User: A lone phenylalanine sits in the largely helical site on my target, a Brassicaceae katanin p80 subunit C-terminal domain-containing protein. What suits a nanobody here?

Target: MEKMADNAVTADVLVIITERNEILTLDTCTSLLPILTGLIEIDMDQHLSVSLDLLLKLVRMYGSPIYSTLSAPASVGVDIQAKQMLRYSRCFVELEKAKACLPSLSRGGLVAKTVLELNLAFQEVS

Starting nanobody: DVQLQASGGGSVQAGGSLRLSCVASQNLSTELIWGWYRQVPGSQRERVALISNKEAAYAGSVEGRFTISRDNAKNSIYLQMNNLKPEDSAVYYCRAIDDKDYWGQGTQVTVSS

Backbone model:
Amino acid sequence: MEKMADNAVTADVLVIITERNEILTLDTCTSLLPILTGLIEIDMDQHLSVSLDLLLKLVRMYGSPIYSTLSAPASVGVDIQAKQMLRYSRCFVELEKAKACLPSLSRGGLVAKTVLELNLAFQEVS
Amino acid sequence: DVQLQASGGGSVQAGGSLRLSCVASQNLSTELIWGWYRQVPGSQRERVALISNKEAAYAGSVEGRFTISRDNAKNSIYLQMNNLKPEDSAVYYCRAIDDKDYWGQGTQVTVSS
Repeated sequence: MEKMADNAVTADVLVIITERNEILTLDTCTSLLPILTGLIEIDMDQHLSVSLDLLLKLVRMYGSPIYSTLSAPASVGVDIQAKQMLRYSRCFVELEKAKACLPSLSRGGLVAKTVLELNLAFQEVS
Repeated sequence: DVQLQASGGGSVQAGGSLRLSCVASQNLSTELIWGWYRQVPGSQRERVALISNKEAAYAGSVEGRFTISRDNAKNSIYLQMNNLKPEDSAVYYCRAIDDKDYWGQGTQVTVSS
């Protein structure tokens, strides 16, 4: 009997990552978000719940610093933290892509509740 | 040092289109983030669009109407603005985020009813 597809292995890894905060750095977040976006677009029960839970955790951990960092600074031309600005900007683009996938979900139950929590979390940080 | 030059602003009627351009005076890394911001007098600059080498993200108020694109060979980005509304009137600034944070001088967009 052949092994399951890469998506099943990916979902198992995402459960482990969701449980371990020390893995969830800004750079890891930027790498994970395209994977989450892909899984959300596939819209499979097993992958969808895990992907939404991890996305919500990332928004709660990094949403505020990402969105506030990308507001124009009060003083134009500040170069301090440009490398950190770049890291946040990369994460922001990926985060917005994942956010854009949420309105197309038409699920009830726990998924609908998590989507509501995601929408509120995005509104709070935006 | 690096200078960003924004251009393409002007006056149009509501429903019209404009295309903004921004060019860097020197080659920049292909791994940087470009963006467009806009500012109405008396308000803070607001983010309009950002683009990486892979993806673009837009403010909700412009999604579906504006398209950001980049041409790395010309060290340039563009903002195609369609179905313009009076509330889109602002000075538009381009930004490049690399090892430094660069801003252009801005270009005025005016949309009349």

Reply: All structures and binding changes here are computed, not measured. Numbering is sequential along each chain, not an antibody scheme. Mutations are in the binder, and each variant is compared with the parent, the best design so far.

User: Ile33 in CDR1 rests against target Leu86, Ser89 and Arg90; Asp98 in CDR3 grazes target Ala82, Lys83 and Leu86. Is binding stronger or weaker with I33V and D98W?

Reply: Much stronger, by prediction, so this becomes the parent. Both positions keep their contacts, while binder Tyr37, Leu50 and Asp101 gain target Ala72, Val93 and Met85, respectively. The smaller valine may let the binder settle closer, though either mutation could be responsible.

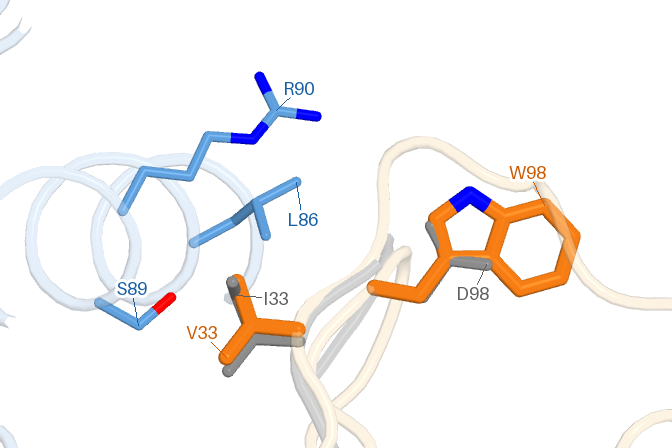
I33V and D98W, with old side chains gray, new ones orange, and target Leu86, Ser89 and Arg90 blue. Dashes in these pictures mark polar contacts in a single prediction; some don't hold up in repeat predictions, and the text doesn't count them.

User: Glu31 makes a salt bridge and backbone hydrogen bond with target Arg90; Arg95 skims target Leu70, Ser75 and Met85. Would E31L with R95I make binding worse or better?

Reply: Far worse in prediction, with no reliable pose. Losing the charge pair may contribute.

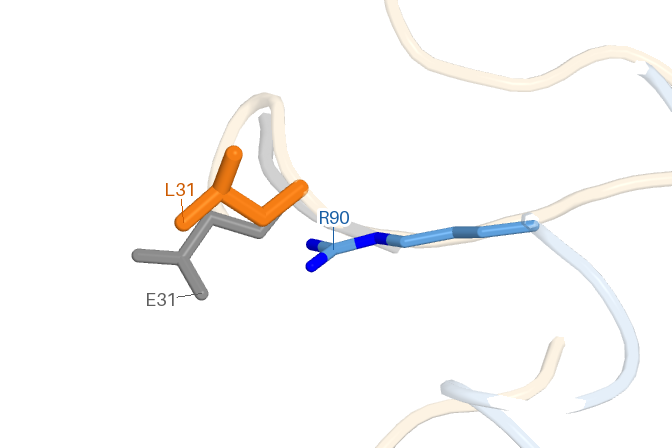
E31L near target Arg90, overlaid on the parent's pose.

User: Estimate whether E31Q with S52L improves, impairs or maintains binding. Glu31 pairs with target Arg90, and Ser52 in CDR2 brushes target Val93.

Reply: It is expected to impair binding severely, and the placement is uncertain. Glutamine lacks the charge, and leucine may crowd its neighbours.

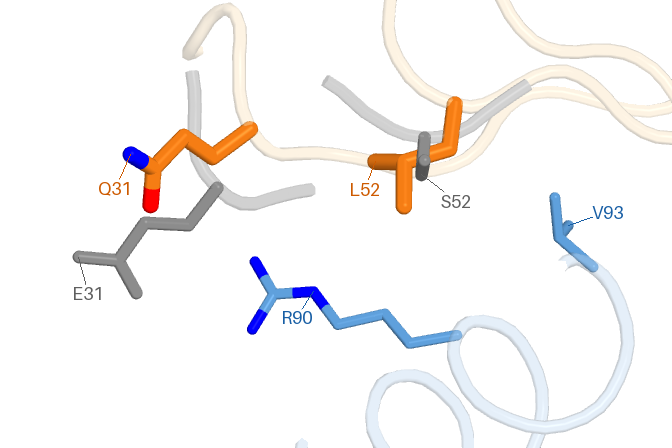
E31Q and S52L with target Arg90 and Val93.

User: Characterise L32I with A56Y. Leu32 lightly touches target Leu86 and Arg90, as Ala56 does target Val93 and Lys97.

Reply: Very unfavourable for predicted binding. Those light contacts persist, but binder Glu55 now lies near target Glu94, suggesting charge repulsion.

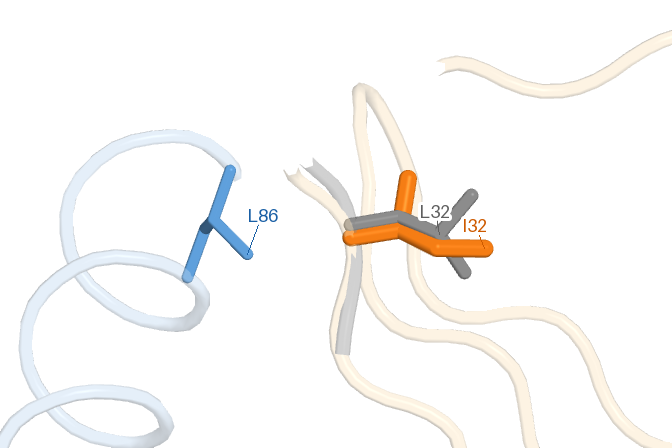
L32I beside target Leu86.

User: Ser52 grazes target Val93, and Asp101 in CDR3 leans on target Met85. Stronger or weaker with S52A and D101K?

Reply: Much weaker, as modelled, without a dependable pose. Reversing the charge might unsettle CDR3, but its effect is not isolated.

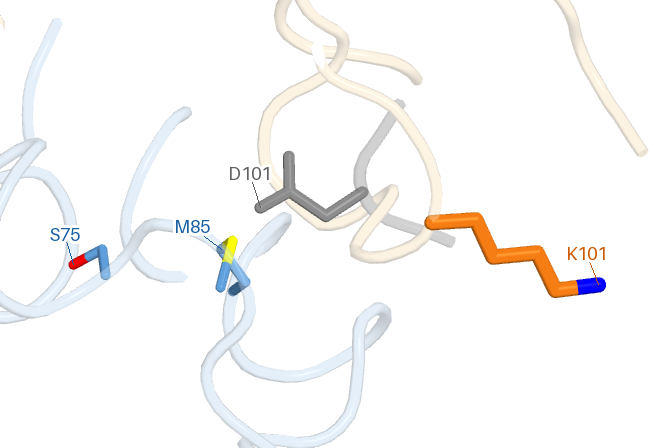
D101K near target Ser75 and Met85, overlaid on the parent's pose.

User: Val33 nestles against target Leu86, Ser89 and Arg90; Asp99 just reaches target Ala82. Would V33I with D99S bind worse or better?

Reply: Far worse, the prediction says, and no convincing pose emerges. This fits a preference for valine's size, although losing Asp99 may also matter.

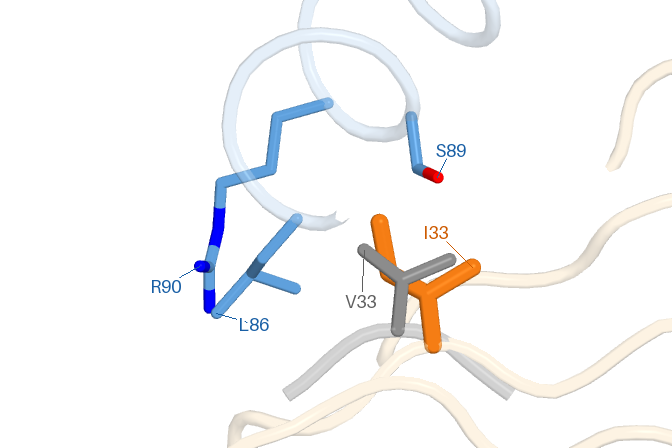
V33I with target Leu86, Ser89 and Arg90.

User: Leu32 skims target Leu86 and Arg90, and Tyr58 in CDR2 skims target Glu96. Does L32S with Y58G improve, impair or maintain binding?

Reply: It improves predicted binding, and both carry forward. Ser32 only brushes target Leu86, and Gly58 has no stable contact. Binder Leu50 trades target Val93 for Leu70, while Ser52 settles on target Val93 and Trp98 on target Leu86. Binder Ala57 and Asp101 lose their packing. Trimming peripheral bulk may let the loops reseat.

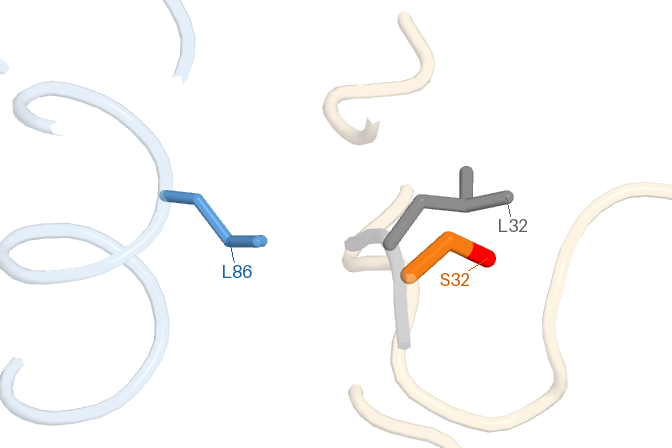
L32S beside target Leu86.

User: What is the effect of E31L with K100N? Glu31 pairs with target Arg90, while Lys100 grazes target Asp79 and Ala82.

Reply: Strongly unfavourable: predicted binding suffers. The binder shifts, Asn100 brushes only target Ala82, and Leu31 keeps the backbone hydrogen bond without the salt bridge. Every replacement so far suggests that charge matters at 31.

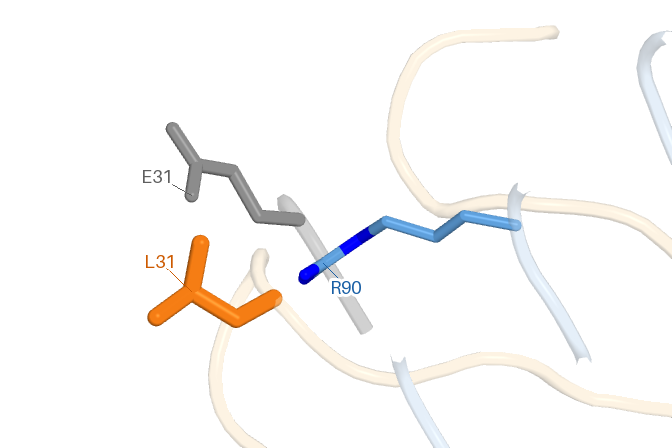
E31L beside target Arg90.

User: Leu50 in CDR2 lies against target Leu70 and the phenylalanine, Phe92; Asp99 skims target Asp79 and Ala82. Stronger or weaker with L50D and D99R?

Reply: Far weaker in prediction, with no trustworthy placement. Burying a carboxylate against that hydrophobic pair is probably costly.

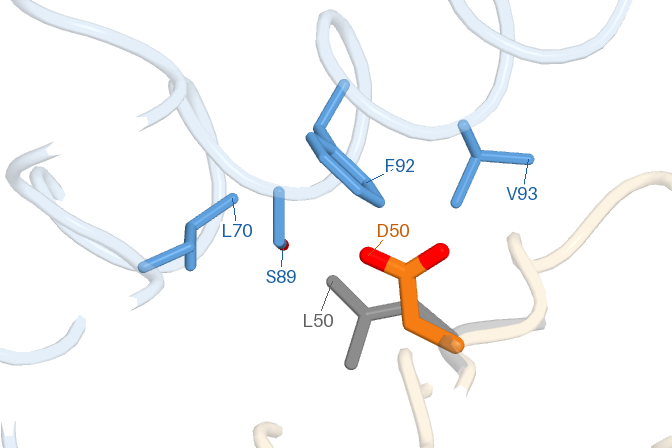
L50D near target Leu70 and Phe92, overlaid on the parent's pose.

User: Val33 contacts target Leu86, Ser89 and Arg90, and Arg95 brushes target Leu70 and Met85. Would V33W with R95L be worse or better?

Reply: Predicted binding is far worse, and the pose is unresolved. Tryptophan may be too large to fit against this helix.

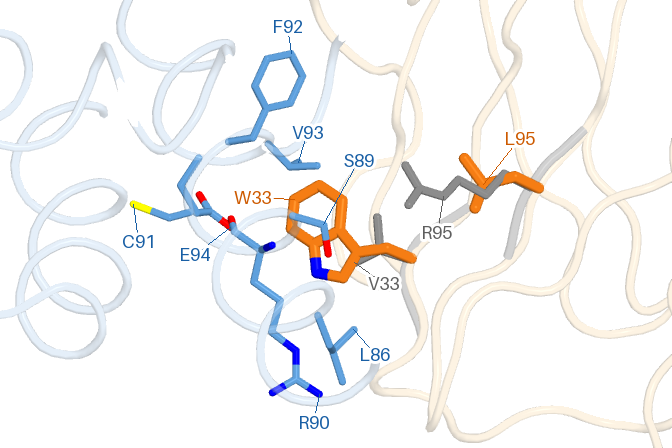
V33W and R95L near target Leu86, Ser89 and Arg90, overlaid on the parent's pose.

User: Leu50 sits against target Leu70 and Phe92, and Ser52 against target Val93. Does L50S with S52A improve, impair or maintain binding?

Reply: It greatly impairs modelled binding. Ser50 keeps target Phe92 but loses Leu70, and Ala52 still meets target Val93. Binder Arg95 gains a hydrogen bond to the target Leu70 backbone, while binder Glu55 loses its packing and salt bridge with target Lys97. Serine is probably too small and polar for the hydrophobic patch.

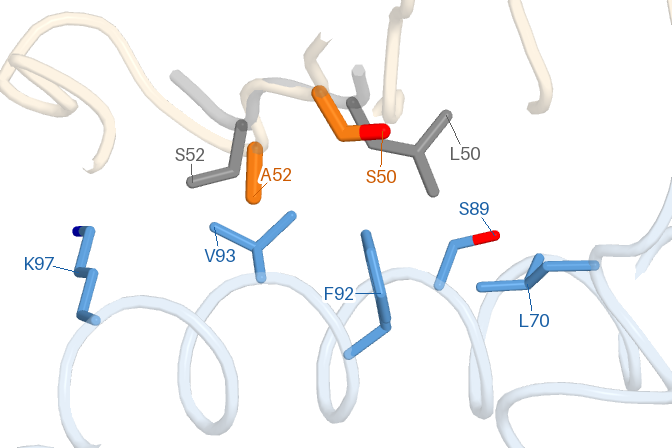
L50S and S52A with target Leu70, Phe92 and Val93.

User: Characterise V33Y with R95F. Val33 rests on target Leu86, Ser89 and Arg90; Arg95 grazes target Leu70 and Met85.

Reply: Highly unfavourable, as computed. There is no reliable pose, plausibly because a ring overfills the space at 33.

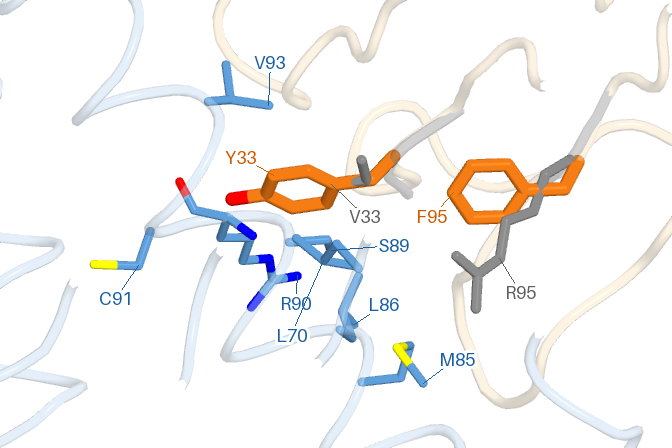
V33Y and R95F near target Leu70, Met85, Leu86 and Ser89, overlaid on the parent's pose.

User: Val33 meets target Leu86, Ser89 and Arg90, and Trp98 covers target Leu86. Stronger or weaker with V33L and W98V?

Reply: Much weaker, by prediction. The binder moves: Leu33 contacts target Leu70, Ser89 and Phe92, Val98 only skims target Leu86, and binder Glu31 loses its backbone hydrogen bond to target Arg90. Extra bulk at 33 and less cover at 98 could both contribute.

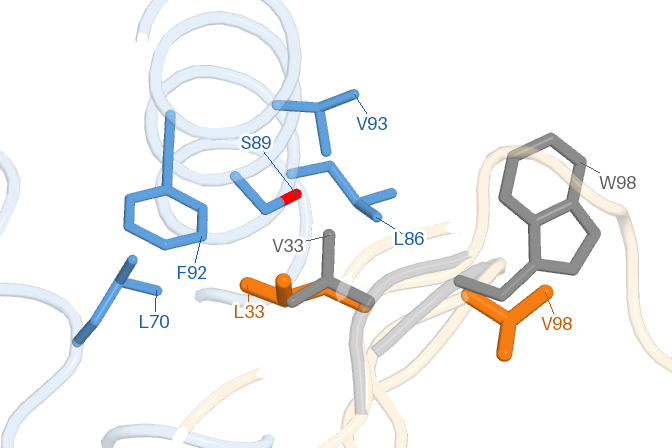
V33L and W98V with target Leu70, Leu86, Ser89 and Phe92, the parent overlaid on the new pose.

User: Glu55 in CDR2 lies along target Lys97 and forms a salt bridge with it; Arg95 in CDR3 brushes target Leu70 and Met85. Would E55S with R95W be worse or better?

Reply: Better in prediction, making this the parent. Ser55 stays against target Lys97 and hydrogen bonds to target Glu94, while Trp95 rests on target Pro73 and Met85. Binder Tyr37, Ile97 and Asp101 gain target Pro73, Ala82 and Ser75, respectively. The ring plausibly suits that nonpolar surface, and serine avoids a negative charge near Glu94, but their contributions cannot be separated.

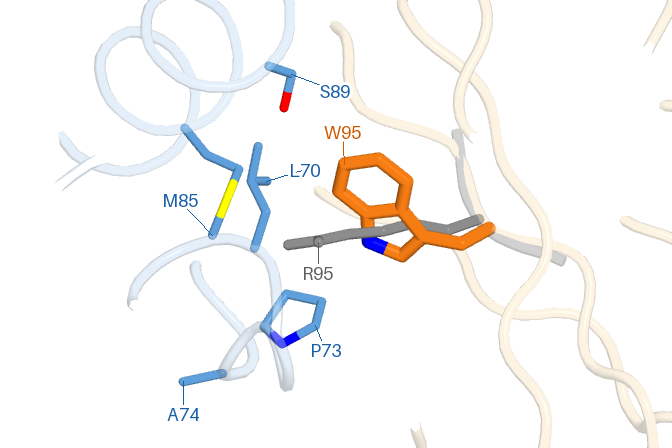
R95W with target Leu70, Pro73 and Met85.

User: Ser52 touches target Val93, and Ser55 engages target Glu94 and Lys97. Estimate the effect of S52D with S55D.

Reply: Predicted binding is roughly maintained, so the parent stays. Asp55 forms a salt bridge with target Lys97 but loses the hydrogen bond, and Asp52 keeps target Val93 while sitting near target Glu94. Attraction and repulsion may cancel.

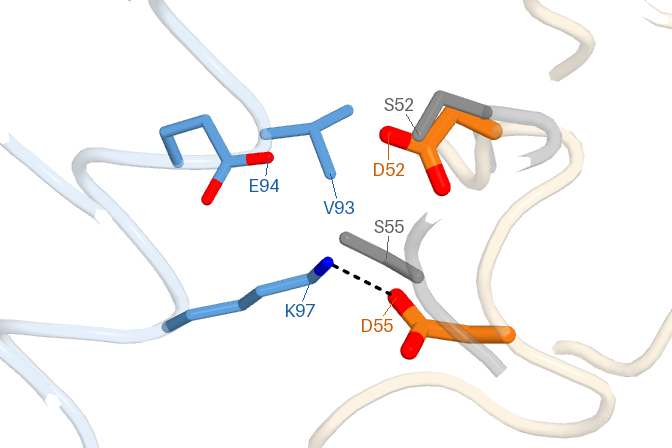
S52D and S55D with target Val93, Glu94 and Lys97.

User: Characterise I51L with S55P. Ile51 grazes target Val93; Ser55 hydrogen bonds to target Glu94 and leans on target Lys97.

Reply: Very unfavourable for computed binding, with no dependable placement. Proline removes the hydroxyl and may distort CDR2, though I51L could also contribute.

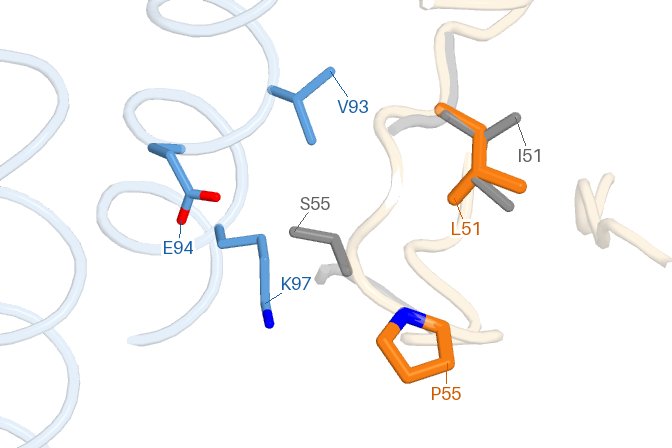
S55P and I51L near target Val93, Glu94 and Lys97, overlaid on the parent's pose.

User: Which design ranks best overall, and what does this target want?

Reply: The variant carrying L32S, I33V, E55S, Y58G, R95W and D98W has a confidently modelled interface and is predicted to bind far better than the start.

Best design: DVQLQASGGGSVQAGGSLRLSCVASQNLSTESVWGWYRQVPGSQRERVALISNKSAAGAGSVEGRFTISRDNAKNSIYLQMNNLKPEDSAVYYCWAIWDKDYWGQGTQVTVSS

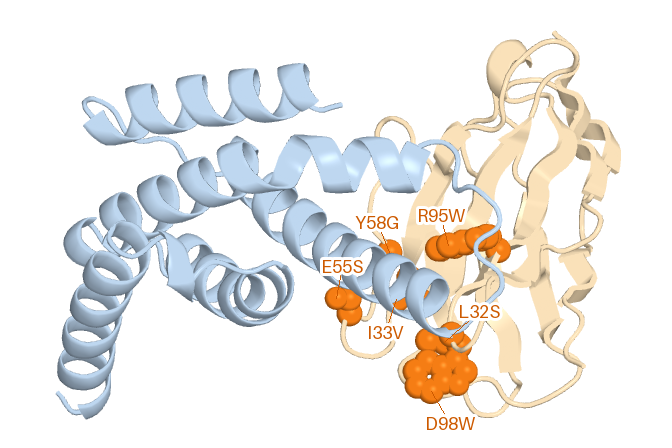
The whole complex, with the target pale blue, the binder pale orange, and side chains that differ from the start as orange spheres.

The predictions favour a compact valine at binder position 33 against target Leu86, Ser89 and Arg90, and hydrophobic Leu50 against target Leu70 and Phe92. In CDR3, they favour large nonpolar side chains, with Trp95, Ile97 and Trp98 covering target Pro73, Ala82, Met85 and Leu86. Polar groups surround this core: binder Tyr37 and Arg47 hydrogen bond to the target Leu70 backbone, binder Asp101 to the target Val76 and Gly77 backbone, and binder Ser55 to target Glu94. The predictions also favour keeping Glu31 by target Arg90, and small residues at 32 and 58.

They disfavour anything bulkier than valine at 33, polar residues at 50, lysine at 101 and proline at 55. Since the mutations all come in pairs, each single-position preference remains an inference.